Side-chain changes in an antibody Fv modelled against a GCN5-related N-acetyltransferase

The starting design was an antibody Fv that sat against a GCN5-related N-acetyltransferase from Cyanophyceae, using all three heavy-chain CDR loops together with CDR-L1 and CDR-L3. Nothing was assayed; all structures and effects on binding are a model's predictions.

Target sequence: MLQVTYKTNLDNVDWHQMKSVLRADAFDNGRSHAQLKKSFENSYATCIAYADNQIIGTARVLSDGVCNAYIVDVWTLTIYRRQGIARTMMQIILEKLKGQHVYLTQVASYLFTAQDRLMANS

Starting design: VH: EVQLEESGPELVRPGTSVKISCKASGYIFIMDIFGWVKQRPGHGFEWIGDIDFIEMEITNNEKFRGKAILTADTSSSTAYMQLSSLTSEDSAVYFCARDVDDDGTMEYWGQGTSVTVSS VL: DIVLTQAAFSNPVTLGASASISCRSSKSLSHSKGITIRYWYLQKPGQSPQLLIYQSPGGESGAPDRFSGSGSGTDFTLRISRVEAEDVGVYYCAQMLQATFTFGGGTKLEIK

A model of the two together, with the target as the first chain:
């Protein structure tokens, strides 16, 4: 039975493993493990998904904590895609962004409030 | 409530292209994954591909590479599928479907768009 | 590539009886890279498909109590208890693995 753990702190993250799995899954943009660590440490919010001790998903947020939030580095390991992982990471992240305007930098810029409409019937 | 409305039936000639739309009623269109499925009588369903706005991924069935192009217009909450170089084998009902939970559970389906390719 | 095989027809059933619909995968659905999720859909004439039940390694989820899924490996079955007139239609098994989907050919349930 697959159990996915979601962590929003960076305690005990294996940055070498993160670099390796991102490269193997073609999500690597050339950052070293040290640069990945710096990127995540400088984020307003983070979410890392694990299966056992393997990193299988990431998401992080650039924000001033007040008005605008940019969700970046959204990734799920290909063999684990379409199992609710990205959605769960997003639900966790959006809870921390209530009251802010949220942008996904991987699509054309647009504005929406951090709502839980994706979680409930309208 | 979220609903998916597909564009109307198409009667088209071989060798042409057609673009099918799927309009979603909702405020957060890009937090979804939209899939497209082909149904011909006697053939059941064939998955064409989907567009995932959370991870910015388009996944295509290799059978439809070069045949189907998936796009979207987020300002109008509309997903599109363009079929090119139409042949009689492309005559089918095409459904859009929405995977709200990111787990392949297609709980919301459009009404289907009939495409008829005739010479 | 994985092929899902279903018989085109189930035996006709009387109202109130139980029915079973089988689906067989061309390859074992266990422990390759990734997680396999299985689905059952009902399509009534002239309608869009409706999801009935799905099963993942984390558990099983089904909408109505009358529908249940079972099986492992290459074989899996949808069981319908107390068949109603509204259950008439074509039942499709489906599978998702590594974000790709495969559908069975469909099994028509008929009431005699």
């Amino acid at each position: 039975m697959l159990q996915v753990t979601y962590k929003t702190n960076l305690d005990n993250v294996d940055w070498h493993q993160m670099k390796s799995v991102l490269r193997a899954d073609a999500f690597d943009n050339g950052r070293s493990h040290a640069q990945l660590k710096k990127s995540f440490e400088n984020s307003y919010a983070t979410c890392i998904a694990y299966a056992d001790n393997q990193i299988i998903g990431t998401a992080r947020v650039l924000s001033d904590g007040v008005c605008n939030a940019y969700i970046v580095d959204v990734w799920t390991l290909t063999i684990y895609r379409r199992q609710g992982i990205a959605r769960t990471m997003m639900q966790i992240i959006l809870e921390k962004l209530k009251g802010q305007h949220v942008y996904l930098t991987q699509v054309a810029s647009y504005l929406f409030t951090a709502q839980d409409r994706l979680m409930a019937n309208s | 409530e979220v609903q998916l409305e597909e564009s109307g039936p198409e009667l088209v000639r071989p060798g042409t292209s057609v673009k099918i739309s799927c309009k979603a009623s909702g405020y957060i269109f890009i937090m979804d994954i939209f899939g497209w499925v082909k149904q011909r009588p006697g053939h059941g369903f064939e998955w064409i591909g989907d567009i995932d706005f959370i991870e910015m991924e388009i996944t295509n069935n290799e059978k439809f590479r070069g045949k189907a192009i998936l796009t979207a217009d987020t300002s109008s909450s509309t997903a599109y599928m363009q079929l090119s170089s139409l042949t009689s084998e492309d005559s089918a009902v095409y459904f859009c479907a929405r995977d709200v939970d990111d787990d392949g559970t297609m709980e919301y389906w459009g009404q289907g768009t009939s495409v008829t390719v005739s010479s | 590539d994985i092929v899902l095989t279903q018989a085109a027809f189930s035996n006709p059933v009387t109202l109130g009886a139980s029915a079973s619909i089988s689906c067989r995968s061309s390859k074992s659905l266990s422990h390759s890279k990734g997680i396999t999720i299985r689905y059952w859909y009902l399509q009534k004439p002239g309608q869009s498909p409706q999801l009935l039940i799905y099963q993942s390694p984390g558990g099983e989820s089904g909408a109505p109590d009358r529908f249940s899924g079972s099986g492992s490996g290459t074989d899996f079955t949808l069981r319908i208890s107390r068949v109603e007139a509204e259950d008439v239609g074509v039942y499709y098994c489906a599978q998702m693995l590594q974000a790709t989907f495969t559908f069975g050919g469909g099994t028509k349930l008929e009431i005699k």

Numbering runs sequentially along each chain. Binder residues are labelled heavy or light, and unlabelled residues belong to the target. In the starting complex, target R82 formed salt bridges with heavy D50 and heavy D99 and lay against heavy I33 and CDR-L3. Its neighbour R81 paired with heavy D52. CDR-H3 hydrogen-bonded to the backbone around Q83 and G84, and heavy M31 rested on the helical residue M90. Each trial began from the best design up to that point, called the parent.

Trial 1 introduced heavy D99E, lengthening a CDR-H3 aspartate that paired with R82. The variant was predicted to be a far weaker binder than the parent, and no reliable pose was found for it. Since the charge was unchanged, the extra methylene may have crowded the space around R82.

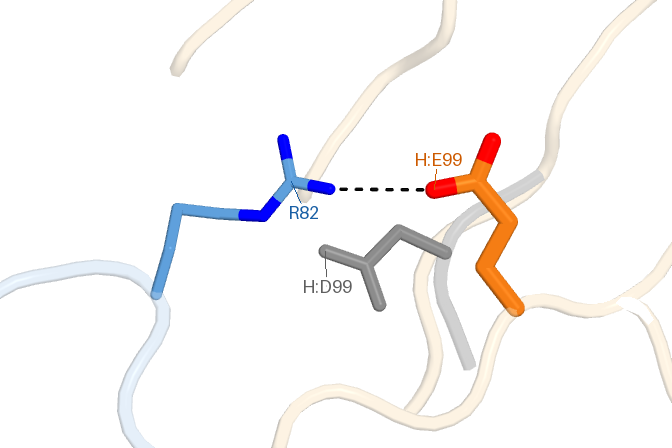
Heavy D99E beside target R82, with the old side chain gray, the new one orange and target residues blue. Here and below, any dashes link polar atoms that lie close in one sampled model; the description keeps to bonds found in a majority of the models.

Trial 2 made heavy E55L in CDR-H2, where the glutamate hydrogen-bonded to T76 and lay against A86. With this change the Fv was expected to bind more strongly, and it became the parent. In a shifted pose, the leucine contacted V74, W75, T76, R81 and A86. This patch probably rewards nonpolar coverage more than hydrogen bonds from a charged group that must shed water.

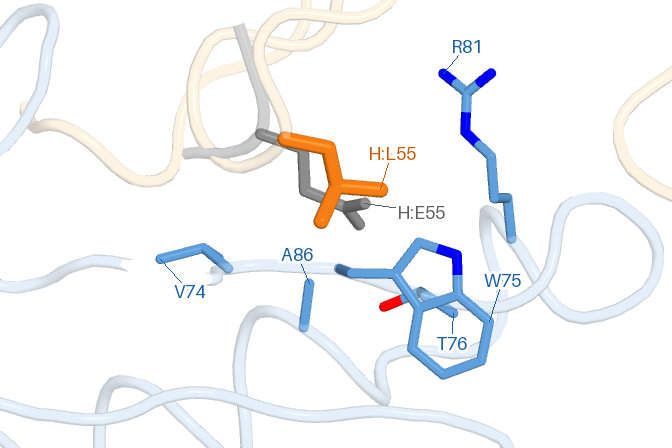
Heavy E55L among target V74, W75, T76, R81 and A86.

Trial 3 tested light K33N at a CDR-L1 lysine with no consistent target contact. Predicted binding held steady, and the parent was retained. The asparagine only grazed I79, suggesting that this position was too peripheral to matter much.

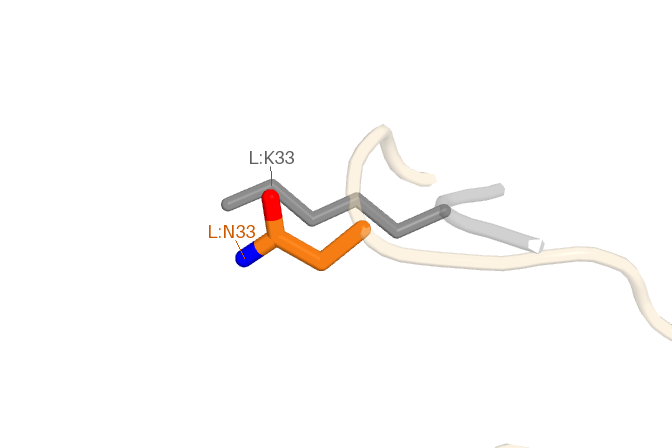
Light K33N, with no target residue near enough to be drawn.

Trial 4 introduced heavy M31F in CDR-H1, where the methionine now touched M90 and L94. The modelled variant was neither a stronger nor a weaker binder and was not kept. Phenylalanine met the same residues, so one hydrophobic group apparently stood in for another.

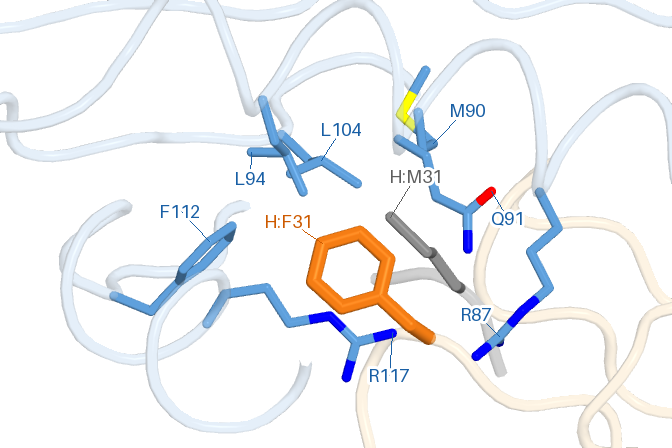
Heavy M31F near target R87, M90 and L94.

Trial 5 combined heavy D102N/light A99L. The aspartate hydrogen-bonded to the backbone of Q83, G84, A86 and R87, while the CDR-L3 alanine touched R81. So changed, the Fv was predicted to bind more strongly, and both changes were carried forward. The asparagine kept the backbone pairing with Q83 and G84 but not the bonds to A86 and R87, and the leucine reached both R81 and R82. As the pose moved, heavy M31 gained R87, while some contacts lapsed, including the heavy D99 salt bridge. Better coverage of the arginines may have helped, but neither change was tested alone.

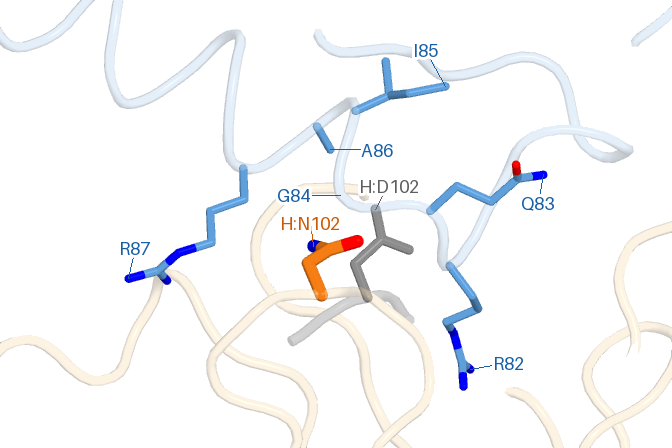
Heavy D102N beside target Q83, G84, A86 and R87.

Trial 6 repeated heavy M31F on the new parent, whose methionine lay against R87 and M90 and made a backbone hydrogen bond to R87. Computed binding was about level, so methionine stayed. The pose moved and the ring met L94 and F112 instead, perhaps an even exchange of contacts.

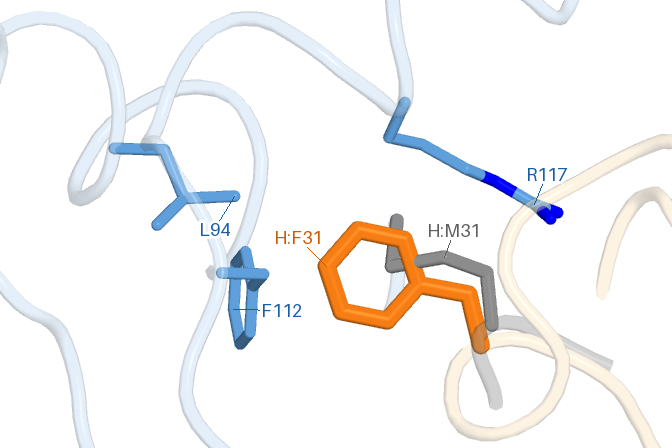
Heavy M31F near target L94, F112 and R117, with the old binder laid onto the new pose.

Trial 7 made heavy D32G/D50G, removing aspartates that formed salt bridges with R87 and R82, respectively. The variant was by far the weaker binder in the prediction and could not be placed reliably. Lost charge pairing or a looser backbone could be responsible, and the two changes could not be separated.

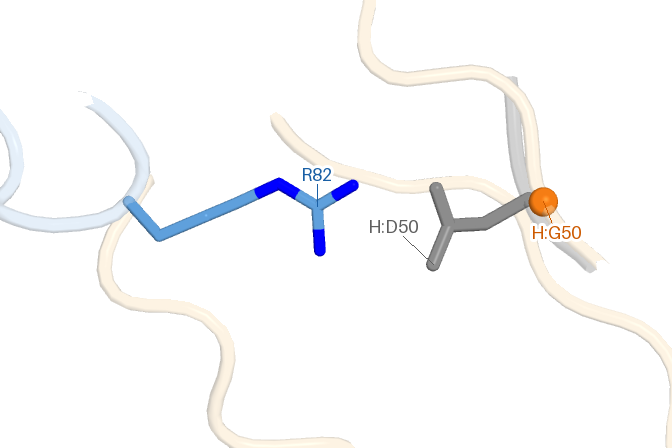
Heavy D50G beside target R82, with the variant laid onto the parent's pose.

Trial 8 tested heavy I54Q at a CDR-H2 isoleucine resting on the helical residues A86, R87 and M90. With glutamine there, the Fv was expected to bind much less strongly. The new side chain only brushed L104, and in the altered pose heavy L55 left V74, W75 and T76. A flexible polar group probably could not anchor the loop on the helix.

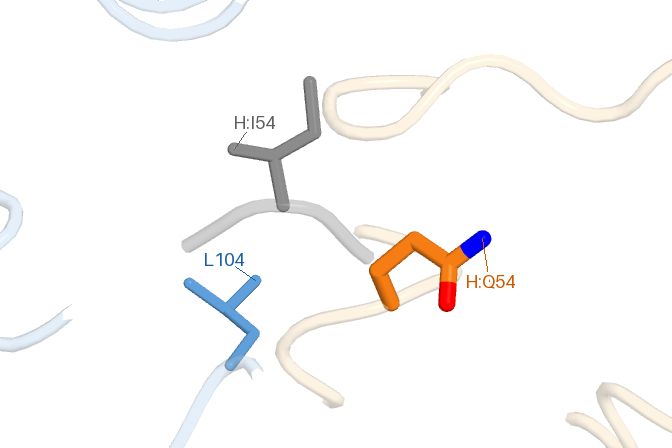
Heavy I54Q near target L104, with the old binder laid onto the new pose.

Trial 9 combined heavy L55D/D101E. The leucine covered the patch around W75, whereas the CDR-H3 aspartate only skimmed G84 and R87. Predicted binding was far lower. Heavy D55 hydrogen-bonded to T76 and touched R81 but gave up V74, W75 and A86, while heavy E101 remained marginal. Read alongside trial 2, this suggests a cost for an acid at heavy position 55, although the second change may have contributed.

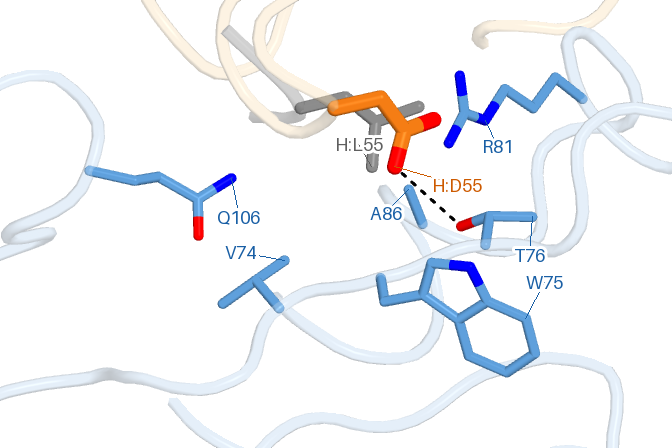
Heavy L55D among target V74, W75, T76, R81 and A86.

Trial 10 introduced heavy D103W at a CDR-H3 aspartate in slight contact with R82, Q83 and G84. The variant was modelled as no stronger or weaker than the parent and was set aside. Tryptophan lay against Q83 and the heavy D99 salt bridge returned, but heavy N102 lost its packing against G84. The gains and losses may have cancelled.

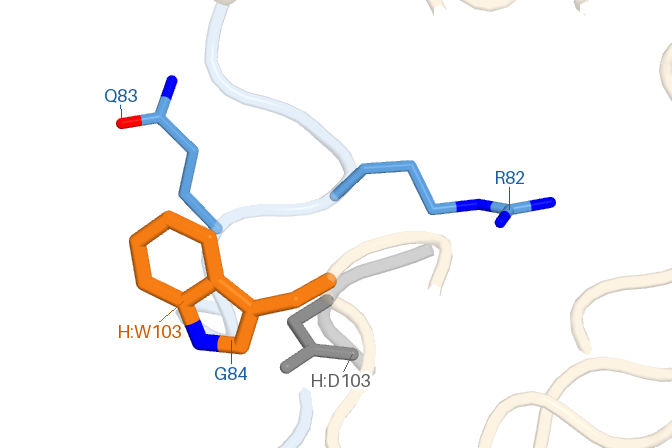
Heavy D103W beside target R82, Q83 and G84.

Trial 11 made heavy M31N/I33K in CDR-H1, where the methionine contacted R87 and M90 and the isoleucine contacted R82. Carrying both, the Fv was predicted to bind far less strongly, and no dependable pose emerged. Repulsion between the lysine and R82 is one possible cause, and lost hydrophobic contact with the helix is another.

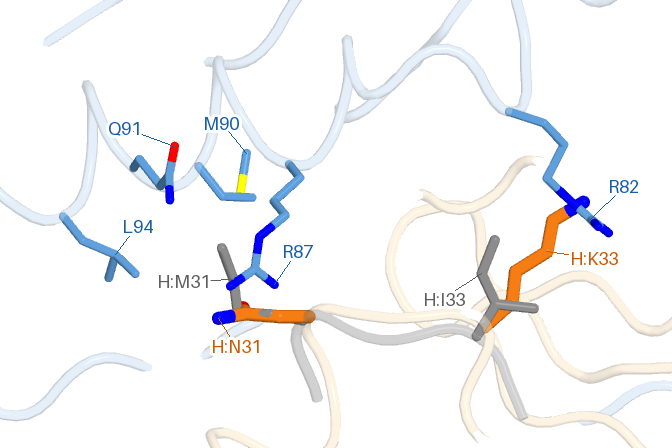
Heavy M31N/I33K near target R82, R87 and M90, with the variant laid onto the parent's pose.

Trial 12 tested heavy I58P at a CDR-H2 residue with no lasting target contact. Computed binding fell sharply, and the variant's placement was uncertain. Direct contacts do not explain this. Proline restricts the backbone and lacks an amide hydrogen, so it may have distorted the adjoining binding loop.

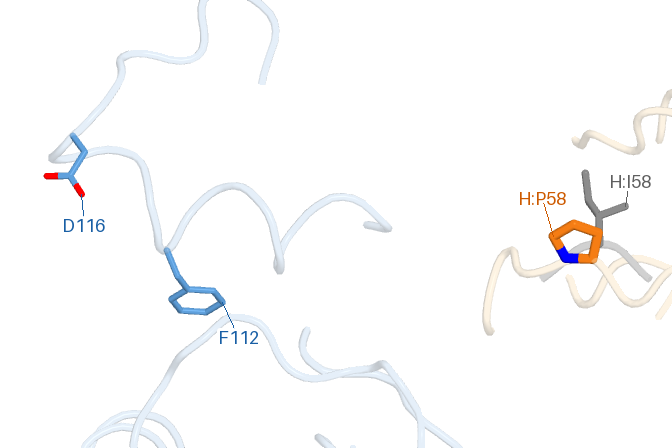
Heavy I58P with target F112 and D116.

Trial 13 combined heavy M31Q/I54Y, replacing two residues that both rested on R87 and M90. This variant was predicted to be much the weaker binder and had no well-defined pose. Added polarity and bulk may have spoiled the fit to the helix, though the share of each change is unknown.

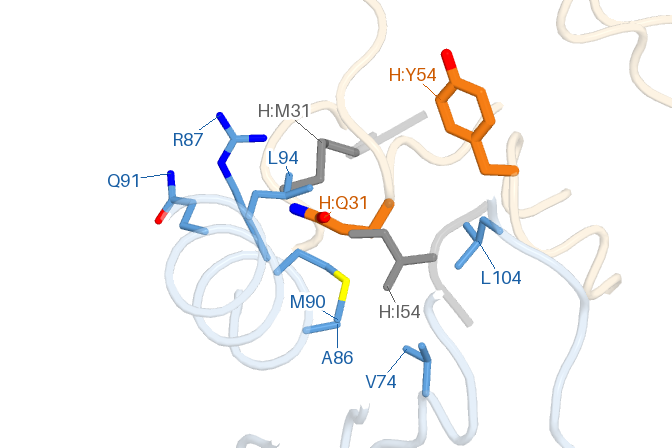
Heavy M31Q/I54Y near target A86, R87, M90 and L94.

Trial 14 made heavy I54F alone, at the isoleucine contacting A86, R87 and M90. With this change, the Fv was expected to bind far more weakly. The ring met L118 in a shifted pose, and heavy L55 lost W75, T76 and R81. Since polar and aromatic replacements both fared badly, the site probably depends on isoleucine's compact shape as well as its hydrophobicity.

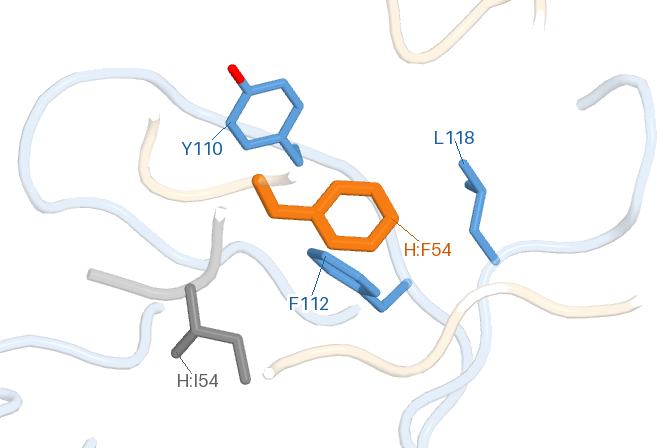
Heavy I54F near target Y110, F112 and L118, with the old binder laid onto the new pose.

Trial 15 tested heavy M56G, removing a CDR-H2 side chain that lay against V107. Predicted binding was higher, and the variant became the parent. The pose shifted, and the glycine made only glancing contact with Q106, which does not itself explain the gain. Less bulk or more backbone freedom may have let the loop settle better.

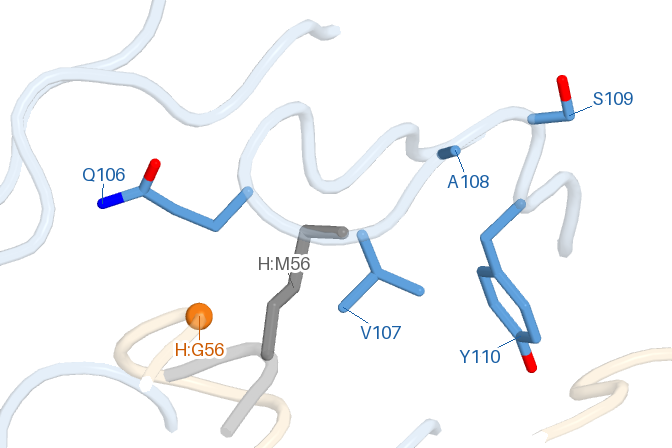
Heavy M56G beside target Q106, V107 and Y110.

Trial 16 introduced heavy D103N, neutralising the aspartate at the fringe of R82, Q83 and G84. The variant was computed to be neither stronger nor weaker and was not adopted. Asparagine made the same faint contacts. As with tryptophan, the charge here appeared dispensable.

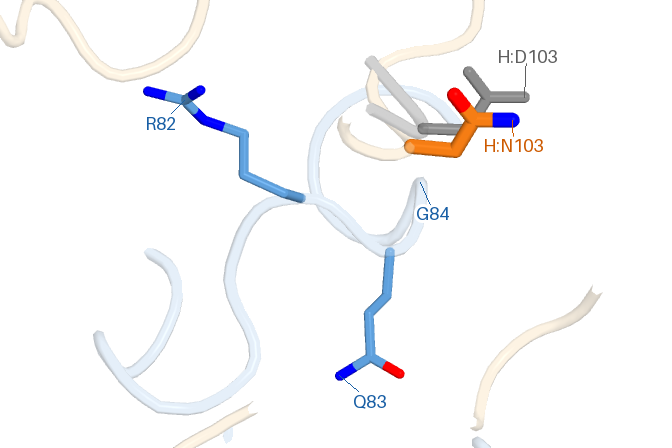
Heavy D103N beside target R82, Q83 and G84.

Trial 17 made heavy I33V, trimming one carbon from the isoleucine against R82. So changed, the Fv was predicted to bind much less strongly, and the parent stood. Valine still touched R82, and CDR-H3 gained contacts with R82 and Q83, but heavy M31 and heavy N102 no longer packed against R87. The full isoleucine may help to position the neighbouring residues, although the contacts only partly account for so large an effect.

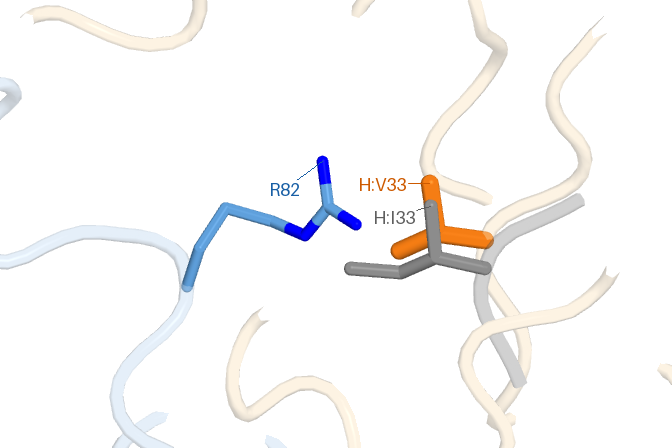
Heavy I33V beside target R82.

The best design overall came from trial 15 and carried heavy E55L/M56G/D102N and light A99L. It was predicted to bind far more strongly than the starting design, with a confidently modelled interface.

Final design: VH: EVQLEESGPELVRPGTSVKISCKASGYIFIMDIFGWVKQRPGHGFEWIGDIDFILGEITNNEKFRGKAILTADTSSSTAYMQLSSLTSEDSAVYFCARDVDNDGTMEYWGQGTSVTVSS VL: DIVLTQAAFSNPVTLGASASISCRSSKSLSHSKGITIRYWYLQKPGQSPQLLIYQSPGGESGAPDRFSGSGSGTDFTLRISRVEAEDVGVYYCAQMLQLTFTFGGGTKLEIK

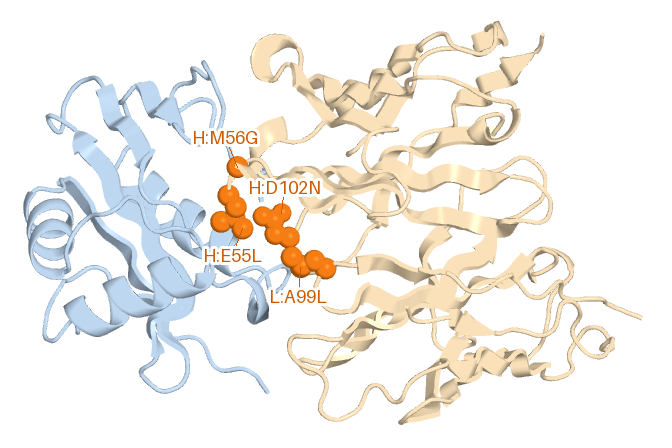
The final complex, with the target pale blue, the binder pale orange and side chains that differ from the start as orange spheres.

Against this target, the predictions favor a binder that surrounds R81 and R82 with both acidic and aliphatic groups. In the final model, heavy E57 and heavy D50 supplied the salt bridges, while heavy I33, light M96 and light L99 supplied nonpolar contact. The predictions also favor isoleucine at heavy 54 against A86, R87 and M90, leucine at heavy 55 over V74 to T76, and glycine rather than methionine at heavy 56. Heavy 31 accepted either methionine or phenylalanine, and heavy N102, adopted together with light L99, paired with the backbone of Q83 and G84. Changes at heavy 103 and light 33 offered little. The predictions argue against polar or aromatic residues at heavy 54, an acid at heavy 55, a shorter side chain at heavy 33, a longer acid at heavy 99 and proline at heavy 58. On the evidence of paired changes only, they also disfavor removing the acids at heavy 32 and 50, or placing a polar residue at heavy 31 or lysine at heavy 33.